# Side-chain requirements of an antibody Fv directed at a Paenibacillus larvae glycosyltransferase

The starting design is an antibody Fv that sits across a mostly helical surface of a glycosyltransferase family 2 protein from Paenibacillus larvae. The target sequence may represent one domain of that protein. Every structure and binding effect described here is predicted by computation, and none is measured.

Target: MEHPLVSVVIPAYNRPHTLKIAIDSVLEQTYPNIEIIICDDSSNNEVQQMLEAAYLQSYPQIKYHKNEKNLFLENWHKCFGLASGEYINYLMDDDVFHKEKISKMLYFLTK

Starting design: VH: EVQLVESGGGLVQPGGSLRLSCAASGFDINNYPVHWVRQAPGKGLEWVGWIFAGGDRTDYADSVKGRFTISADTSKNTAYLQMNSLRAEDTAVYYCAREFAPFDYWGQGTLVTVSS VL: DIQMTQSPSSLSASVGDRVTITCRASQDIKKLLAWYQQKPGKAPKLLIYSASTLASGVPSRFSGSGSGTDFTLTISSLQPEDFATYYCQQQTPTSSTFGQGTKVEIK

In silico complex, binder last:
């Protein structure tokens, strides 16, 4: 496979706009074959509402899961379990990837 | 309830300066970008710039870069628009708005008139 | 920058008319488009976001459609309170831009 699937896993908690910035940094990657897994541990619906308004209708590569109760540390574990990519990266809901991060990682790993 | 209230508008001479405030309540400006949008009399909406205080990010429309500065005081939950080197074409009602994804809440606006 | 072009710039209509306003983006913005209503002397009010989702409290006579570059706001049966100016706005991660507005006037 020329471009194997890469999963980017983002555990989210109560920070809808920093999460938006994090998602956008992944959408801007030069690498084309990415799924984004968001596991939402938030105490309210603001992350869900933002994602529904800005992403979920437009970006089928984004997969969203809201926890019915706060999972704390297990939220990270759940996020990994939902990933189906050949390679898995995590991204904090307040961090960003540089534009070529995934392309460069794959080039290094597949040499 | 989410509310934004602009203040600081008034009459100012060309070349002058003015600082507008956008006092927010019902949400934390660290968590939501605040935008400035202006509307000249009888004209459409023009985006001026924005701040996301929680990420230390700002940006500006080309028409105001170098003259306007957006800042925030998170302890007062207030954003500011510092306008310098004002021109007649800066005459407008200035709104602040919260970005959720669209601009879901807007202030009432404050009028800035630049005239000699 | 993404440019947003509305059509028409103004229109005259009667109560009960079906009104259609279009917005074209200079590049693909998917479904990331909002519609606002503004009455004289008032701030804009969000009507529709994500191209077709009604904001809370907006009457069902308003609807939005489209994706990619071409979008439509429809008022199925115009009411007296709907005479206003309507703006589209792109919601993409880049800087926000507004269409130039469409004024809906009483005939």
């Amino acid at each position: 496979m020329e471009h194997p699937l890469v999963s980017v896993v983002i555990p989210a908690y109560n920070r809808p706009h920093t999460l938006k910035i994090a998602i956008d940094s992944v959408l801007e990657q030069t690498y084309p074959n990415i799924e984004i897994i968001i596991c939402d541990d938030s105490s309210n619906n603001e992350v869900q509402q933002m994602l529904e308004a800005a992403y979920l209708q437009s970006y089928p590569q984004i997969k969203y899961h809201k926890n019915e109760k706060n999972l704390f540390l297990e939220n990270w574990h759940k996020c990994f379990g939902l990933a189906s990519g050949e390679y898995i990266n995590y991204l904090m809901d307040d961090d960003v990837f540089h534009k070529e991060k995934i392309s460069k990682m794959l080039y290094f790993l597949t040499k | 309830e989410v509310q934004l209230v602009e203040s600081g508008g008034g009459l100012v001479q060309p070349g002058g300066s003015l600082r507008l405030s956008c006092a927010a309540s019902g949400f934390d400006i660290n968590n939501y970008p605040v935008h400035w949008v202006r509307q000249a009399p009888g004209k459409g909406l023009e985006w001026v710039g924005w701040i996301f205080a929680g990420g230390d990010r700002t940006d500006y429309a080309d028409s105001v870069k170098g003259r306007f500065t957006i800042s925030a005081d998170t302890s007062k939950n207030t954003a500011y628009l510092q306008m310098n080197s004002l021109r007649a074409e800066d005459t407008a009602v200035y709104y602040c708005a919260r970005e959720f994804a669209p601009f879901d809440y807007w202030g009432q606006g404050t009028l800035v008139t630049v005239s000699s | 920058d993404i440019q947003m072009t509305q059509s028409p710039s103004s229109l005259s209509a009667s109560v009960g008319d079906r009104v259609t306003i279009t917005c074209r983006a200079s590049q693909d913005i998917k479904k990331l488009l909002a519609w606002y209503q503004q009455k004289p002397g008032k701030a804009p009010k969000l009507l529709i976001y994500s191209a077709s989702t009604l904001a809370s409290g907006v009457p069902s006579r308003f609807s939005g459609s489209g994706s990619g570059t071409d979008f439509t706001l429809t008022i199925s049966s115009l009411q007296p309170e709907d005479f206003a100016t309507y703006y589209c706005q792109q919601q993409t991660p880049t800087s926000s831009t507004f269409g130039q507005g469409t004024k809906v006037e009483i005939k």

Numbering runs sequentially along each chain, without an antibody numbering scheme. Binder residues are labelled VH or VL, and unlabelled residues belong to the target.

VH covers H17, T18 and I21 with its first two loops, while VH Y32 hydrogen-bonds to E46 and VH F100 rests against E46, Q49 and M50. VL lies along the stretch from A53 to Y59, and VL P93 reaches D24.

## 1. VH 31 and VL 50

The first variant combines N to H at VH position 31 with S to M at VL position 50. Its predicted interaction with the target suffers greatly, and the starting design remains the running best.

VH N31 only grazes H17, whereas VL S50 hydrogen-bonds to the backbone of A53. Methionine is bulkier and lacks the hydroxyl, which may matter, but the variant cannot be placed reliably and neither replacement can be singled out.

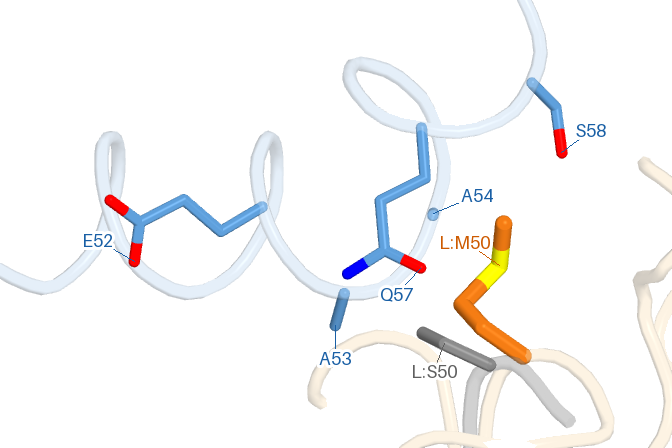
S to M at VL 50 beside target E52, A53, A54, Q57 and S58, with the old side chain gray, the new one orange and target residues blue. The close-ups each come from a single predicted structure, whose polar contacts are dashed; some don't hold up in repeat predictions, and the text doesn't count them.

## 2. VH 100

For F to L at VH position 100, the model indicates improved binding, and this variant becomes the running best.

Phenylalanine lies against E46, Q49 and M50, and leucine against P16 and E46. VH Y32 settles closer to E46, and VL T53 gains a hydrogen bond to Q57 as VL S50 loses its bond to A53. A smaller hydrophobic side chain probably lets the whole Fv seat itself better.

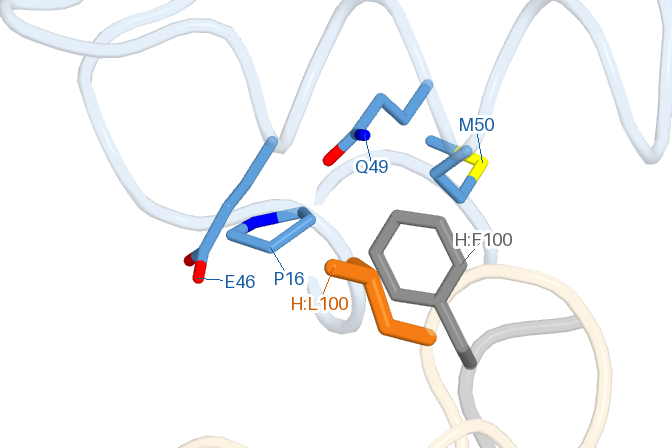
F to L at VH 100 with target P16, E46, Q49 and M50.

## 3. VH 100 and 101, VL 32 and 52

This variant carries L to Y at VH position 100, A to P at VH position 101, L to K at VL position 32 and S to R at VL position 52. It is predicted to bind far less strongly than the running best and is discarded.

No dependable pose emerges. Tyrosine restores a ring beside P16 and E46, proline constrains the loop near A53, lysine brings charge to a nonpolar contact with A54, and arginine adds bulk near Q57. Any of these could be responsible.

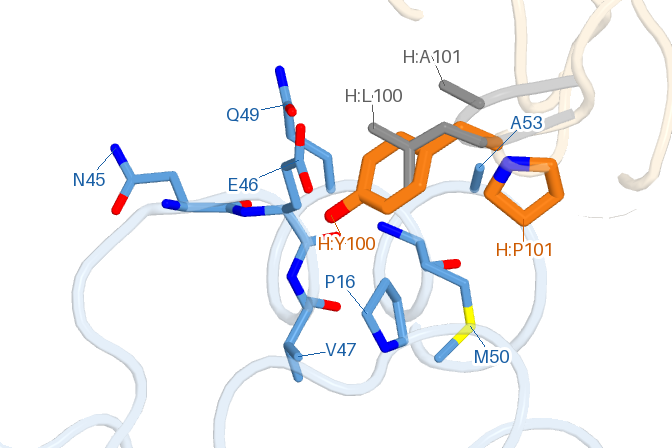
L to Y at VH 100 and A to P at VH 101, laid onto the earlier design's pose, with target P16, N45, E46, V47, Q49, M50 and A53.

## 4. VL 31

With K to W at VL position 31, the modelled hold on the target is much looser than that of the running best, which is retained.

Tryptophan leans on S58, but the backbone hydrogen bond to that residue disappears. VL K30 also leaves S58 and Y59, and VH R57 leaves I21, although VL S50 recovers its bond to A53. The large ring appears to displace the loop, since even a main-chain interaction is lost.

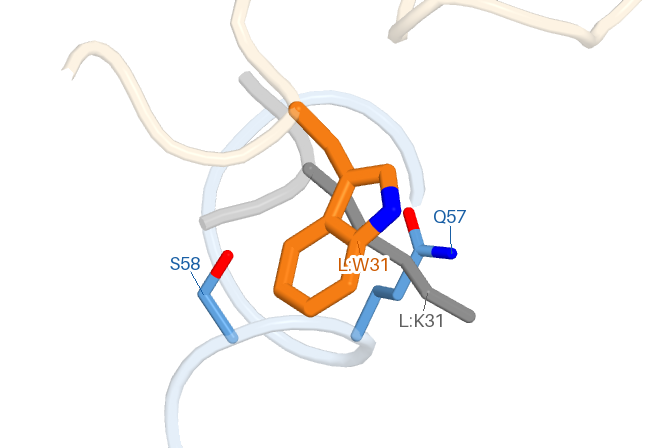
K to W at VL 31 with target Q57 and S58.

## 5. VH 100 and VL 93

Here L to D at VH position 100 accompanies P to K at VL position 93. The computed interaction suffers severely, and both replacements are dropped.

The variant has no trustworthy pose. Aspartate would put a negative charge where leucine meets P16 and the acidic E46, while lysine would loosen a loop lying near K20 and D24. Repulsion from E46 is a plausible explanation, but it is not tested alone.

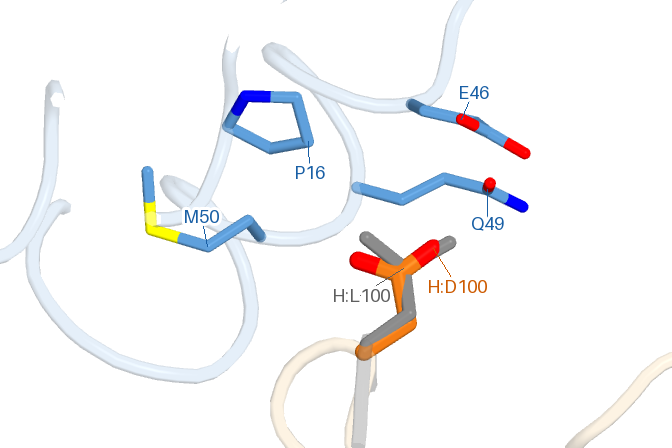
L to D at VH 100, laid onto the earlier design's pose, with target P16, E46, Q49 and M50.

## 6. VH 52

For F to G at VH position 52, the model reports heavily impaired binding, so the running best stands.

The ring covers H17, T18 and I21, whereas glycine makes no lasting contact, and VH R57 loses I21 as well. New contacts from VH A53 to H17 and VL Y49 to E52 do not compensate. This single replacement suggests that the patch needs a substantial side chain over it.

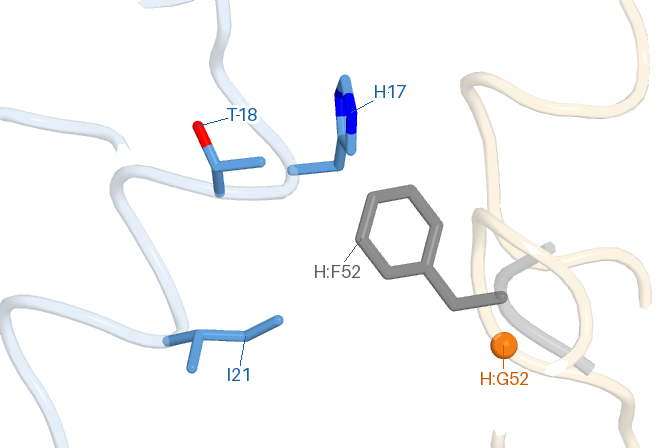
F to G at VH 52 with target H17, T18 and I21.

## 7. VH 32 and VL 91

The variant with Y to F at VH position 32 and Q to Y at VL position 91 is expected to bind more strongly than the running best, and takes its place.

VH F32 gives up the hydrogen bond to E46 but lies against both E46 and P16. VL Q91 has no persistent contact, whereas tyrosine reaches far enough to hydrogen-bond to the backbone of A53. VH A101 gains A54, while VH L100 loses P16 and E46 and VH R57 loses I21. Either replacement could supply the gain, but the bond to E46 is evidently dispensable in this combination.

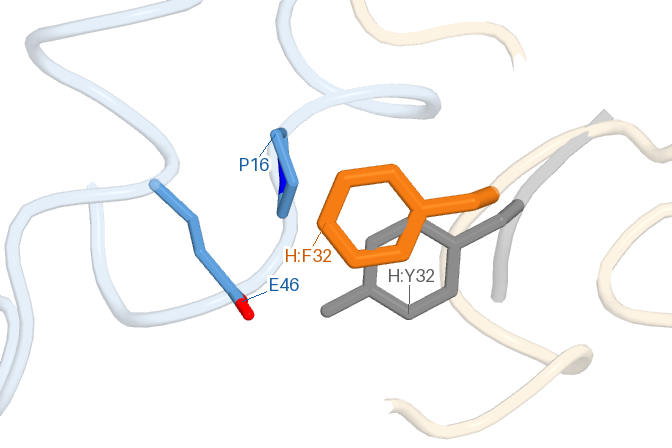
Y to F at VH 32 with target P16 and E46.

## 8. VH 101 and 102, VL 52 and 92

This variant combines A to G at VH position 101, P to V at VH position 102, S to N at VL position 52 and T to R at VL position 92. Its predicted hold is firmer, and it becomes the running best.

VH G101 merely brushes M50, A53 and A54, giving up alanine's closer contact with A54, but VH V102 sits on A53 more fully than proline does. VH L100 regains P16 and E46, perhaps because the loop is more pliable. The longer VL N52 hydrogen-bonds to Q57, which serine scarcely reaches, and VL K31 also meets Q57. VL P93 leaves D24, and neither residue at VL 92 engages the target consistently. The individual contributions cannot be separated.

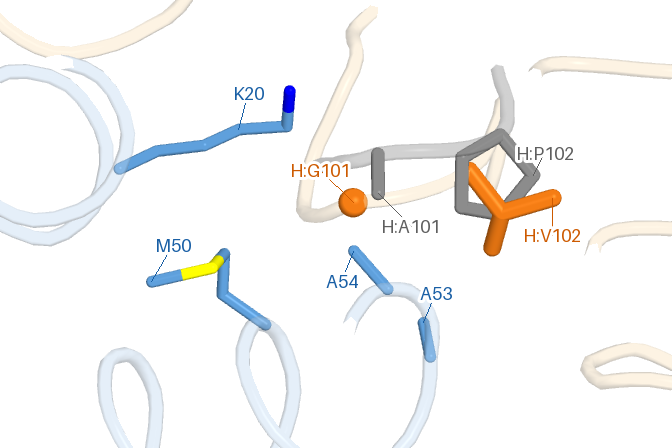
A to G at VH 101 and P to V at VH 102 with target K20, M50, A53 and A54.

## 9. VH 33 and 57

With P to L at VH position 33 and R to M at VH position 57, the modelled interaction suffers, and the variant is set aside.

Leucine contacts H17 just as proline does. VH R57, back against I21 in the running best, gives way to a methionine that hardly reaches it. The cost may lie in this weaker contact or in the loss of proline's rigidity.

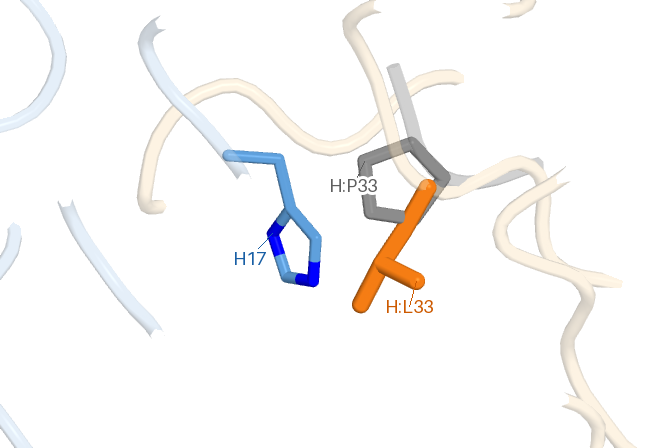
P to L at VH 33 with target H17.

## 10. VL 53 and 94

For T to K at VL position 53 with T to S at VL position 94, the model shows essentially unaltered binding, and the running best is kept.

Threonine's hydrogen bond to Q57 becomes a simple contact from lysine, while VL S50 gains a backbone hydrogen bond to Q57. These changes may offset each other. VL 94 has no regular contact in either form.

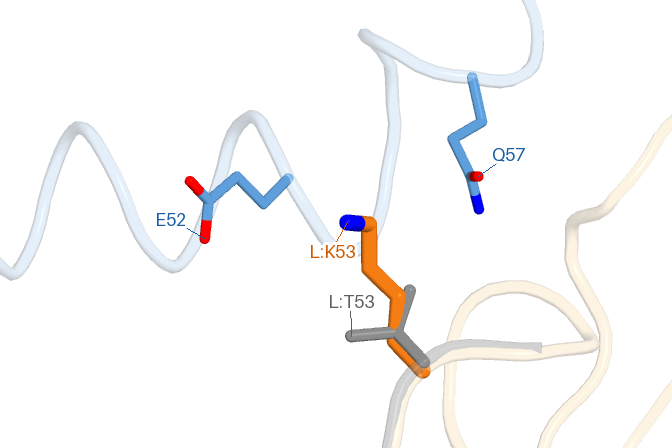
T to K at VL 53 with target E52 and Q57.

## 11. VL 53

The variant with T to K at VL position 53 alone is predicted to bind about as strongly as the running best and is not adopted.

The same exchange occurs around Q57. The threonine bond therefore seems replaceable, and the serine at VL 94 in the preceding variant appears to contribute little.

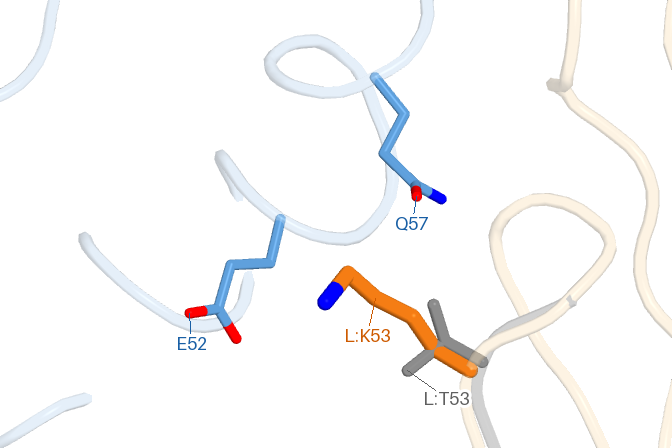
T to K at VL 53 with target E52 and Q57.

## 12. VH 31

With N to D at VH position 31, the computed hold is neither appreciably firmer nor looser, and asparagine stays.

Both residues only skim H17. A side chain of similar shape at the rim probably keeps its new charge in solvent, where it has little effect.

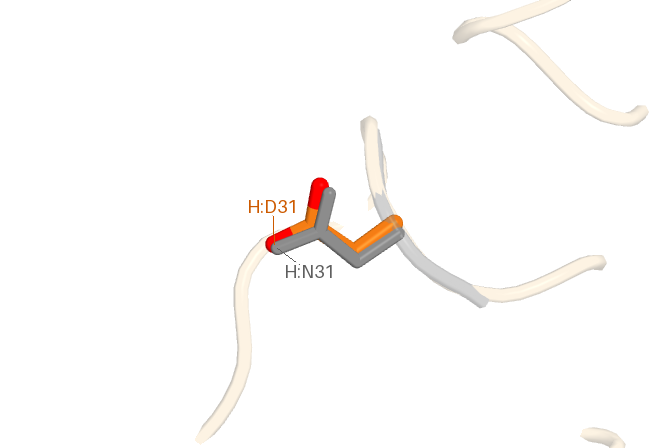
N to D at VH 31, with no target residue close enough to be drawn.

## 13. VL 32

After L to F at VL position 32, the predicted interaction suffers, so leucine is retained.

Leucine fits against A54 and S58, whereas phenylalanine keeps A54 but trades S58 for Y59. VL S50 gains a hydrogen bond to the backbone of E52, and VH V102 loses A53. The ring may be too large to fit without shifting its neighbors.

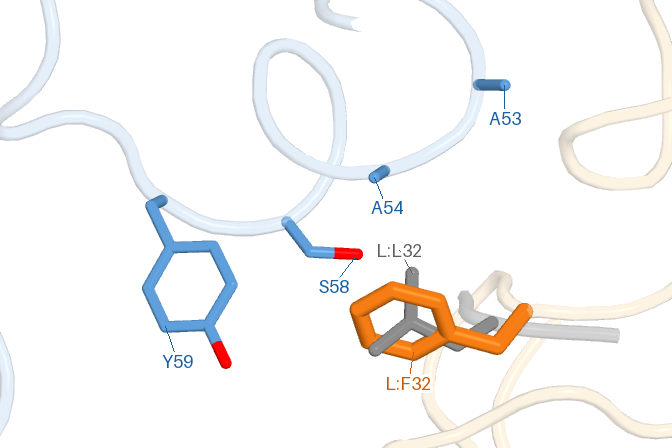
L to F at VL 32 with target A53, A54, S58 and Y59.

## 14. VH 31 and VL 53

For N to D at VH position 31 together with T to K at VL position 53, the model gives practically unaltered binding, and neither is carried forward.

VH D31 remains marginal to H17, and VL K53 again rests on Q57 as VL S50 gains its backbone bond. The replacements are neutral together, as they are separately.

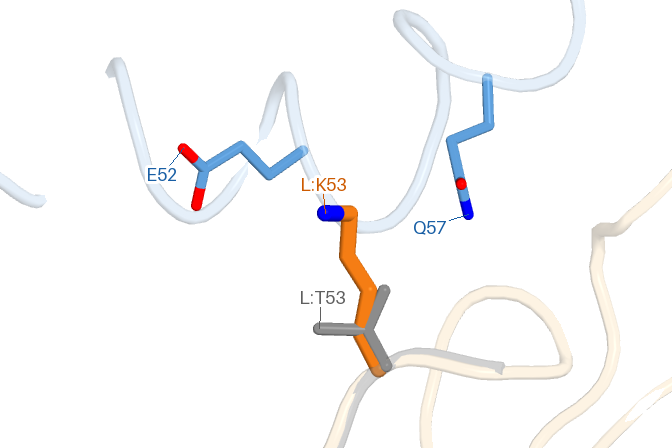
T to K at VL 53 with target E52 and Q57.

## 15. VH 52 and VL 32

The variant with F to I at VH position 52 and L to Q at VL position 32 is expected to bind less strongly than the running best and is rejected.

Isoleucine keeps H17 and I21 but loses T18. Glutamine hydrogen-bonds to Y59 and the backbone of A54 while touching S58 and Y59, and the backbones of VH N30 and VH N31 bond to H17. However, VL S50 and VL N52 lose their bonds to Q57. The new polar contacts apparently fail to repay these losses, though neither replacement is isolated.

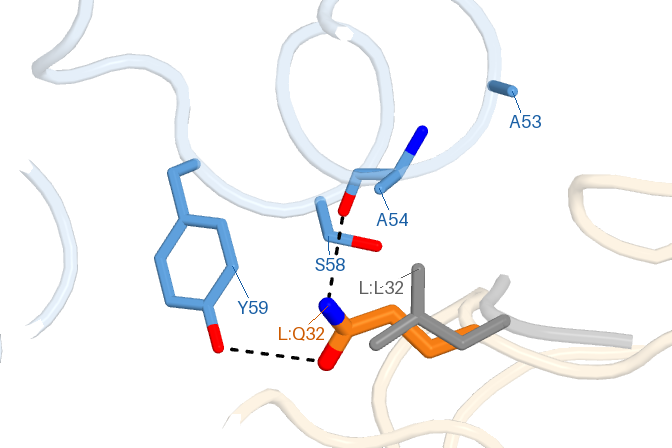
L to Q at VL 32 with target A53, A54, S58 and Y59.

## The resulting design and what the target favors

Variant 8 is the best overall, with a confidently modelled interface and predicted binding far better than at the start. It carries F32, L100, G101 and V102 in VH, and N52, Y91 and R92 in VL.

Final design: VH: EVQLVESGGGLVQPGGSLRLSCAASGFDINNFPVHWVRQAPGKGLEWVGWIFAGGDRTDYADSVKGRFTISADTSKNTAYLQMNSLRAEDTAVYYCARELGVFDYWGQGTLVTVSS VL: DIQMTQSPSSLSASVGDRVTITCRASQDIKKLLAWYQQKPGKAPKLLIYSANTLASGVPSRFSGSGSGTDFTLTISSLQPEDFATYYCQQYRPTSSTFGQGTKVEIK

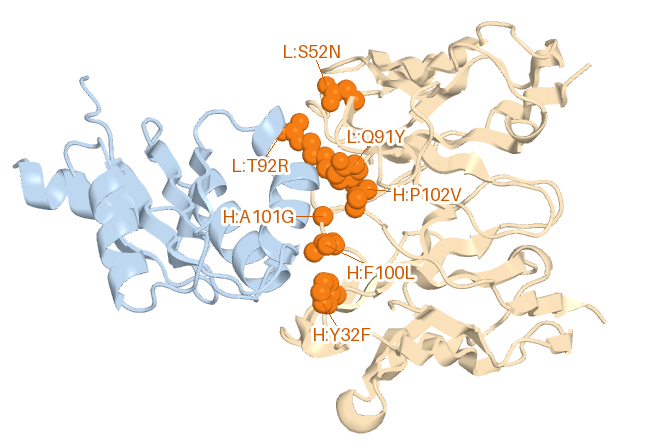
The whole final complex, with the target pale blue, the binder pale orange and side chains that differ from the start as orange spheres.

On the VH side, the predictions favor nonpolar cover: phenylalanine at VH 52 over H17, T18 and I21, flanked by VH P33 and VH R57, and leucine at VH 100 against P16, E46, Q49 and M50. VH F32 beside E46 and VH V102 on A53 also suit the interface, although each arrives with other replacements.

On the VL side, they favor leucine at VL 32 against A54 and S58, and lysine at VL 31 with its backbone bonded to S58. The best design also uses VL Y91 to reach the backbone of A53, and the small polar VL S50, VL N52 and VL T53 to engage Q57. VL 53 tolerates lysine and VH 31 aspartate, without predicted gain.

The predictions argue against removing the side chain at VH 52 and against bulky aromatic residues at VL 31 or VL 32, and they prefer leucine to phenylalanine at VH 100. Less certainly, they discourage a negative charge at VH 100 and methionine at VL 50. Throughout, a new hydrogen bond is no guarantee of better predicted binding when established contacts are lost with it.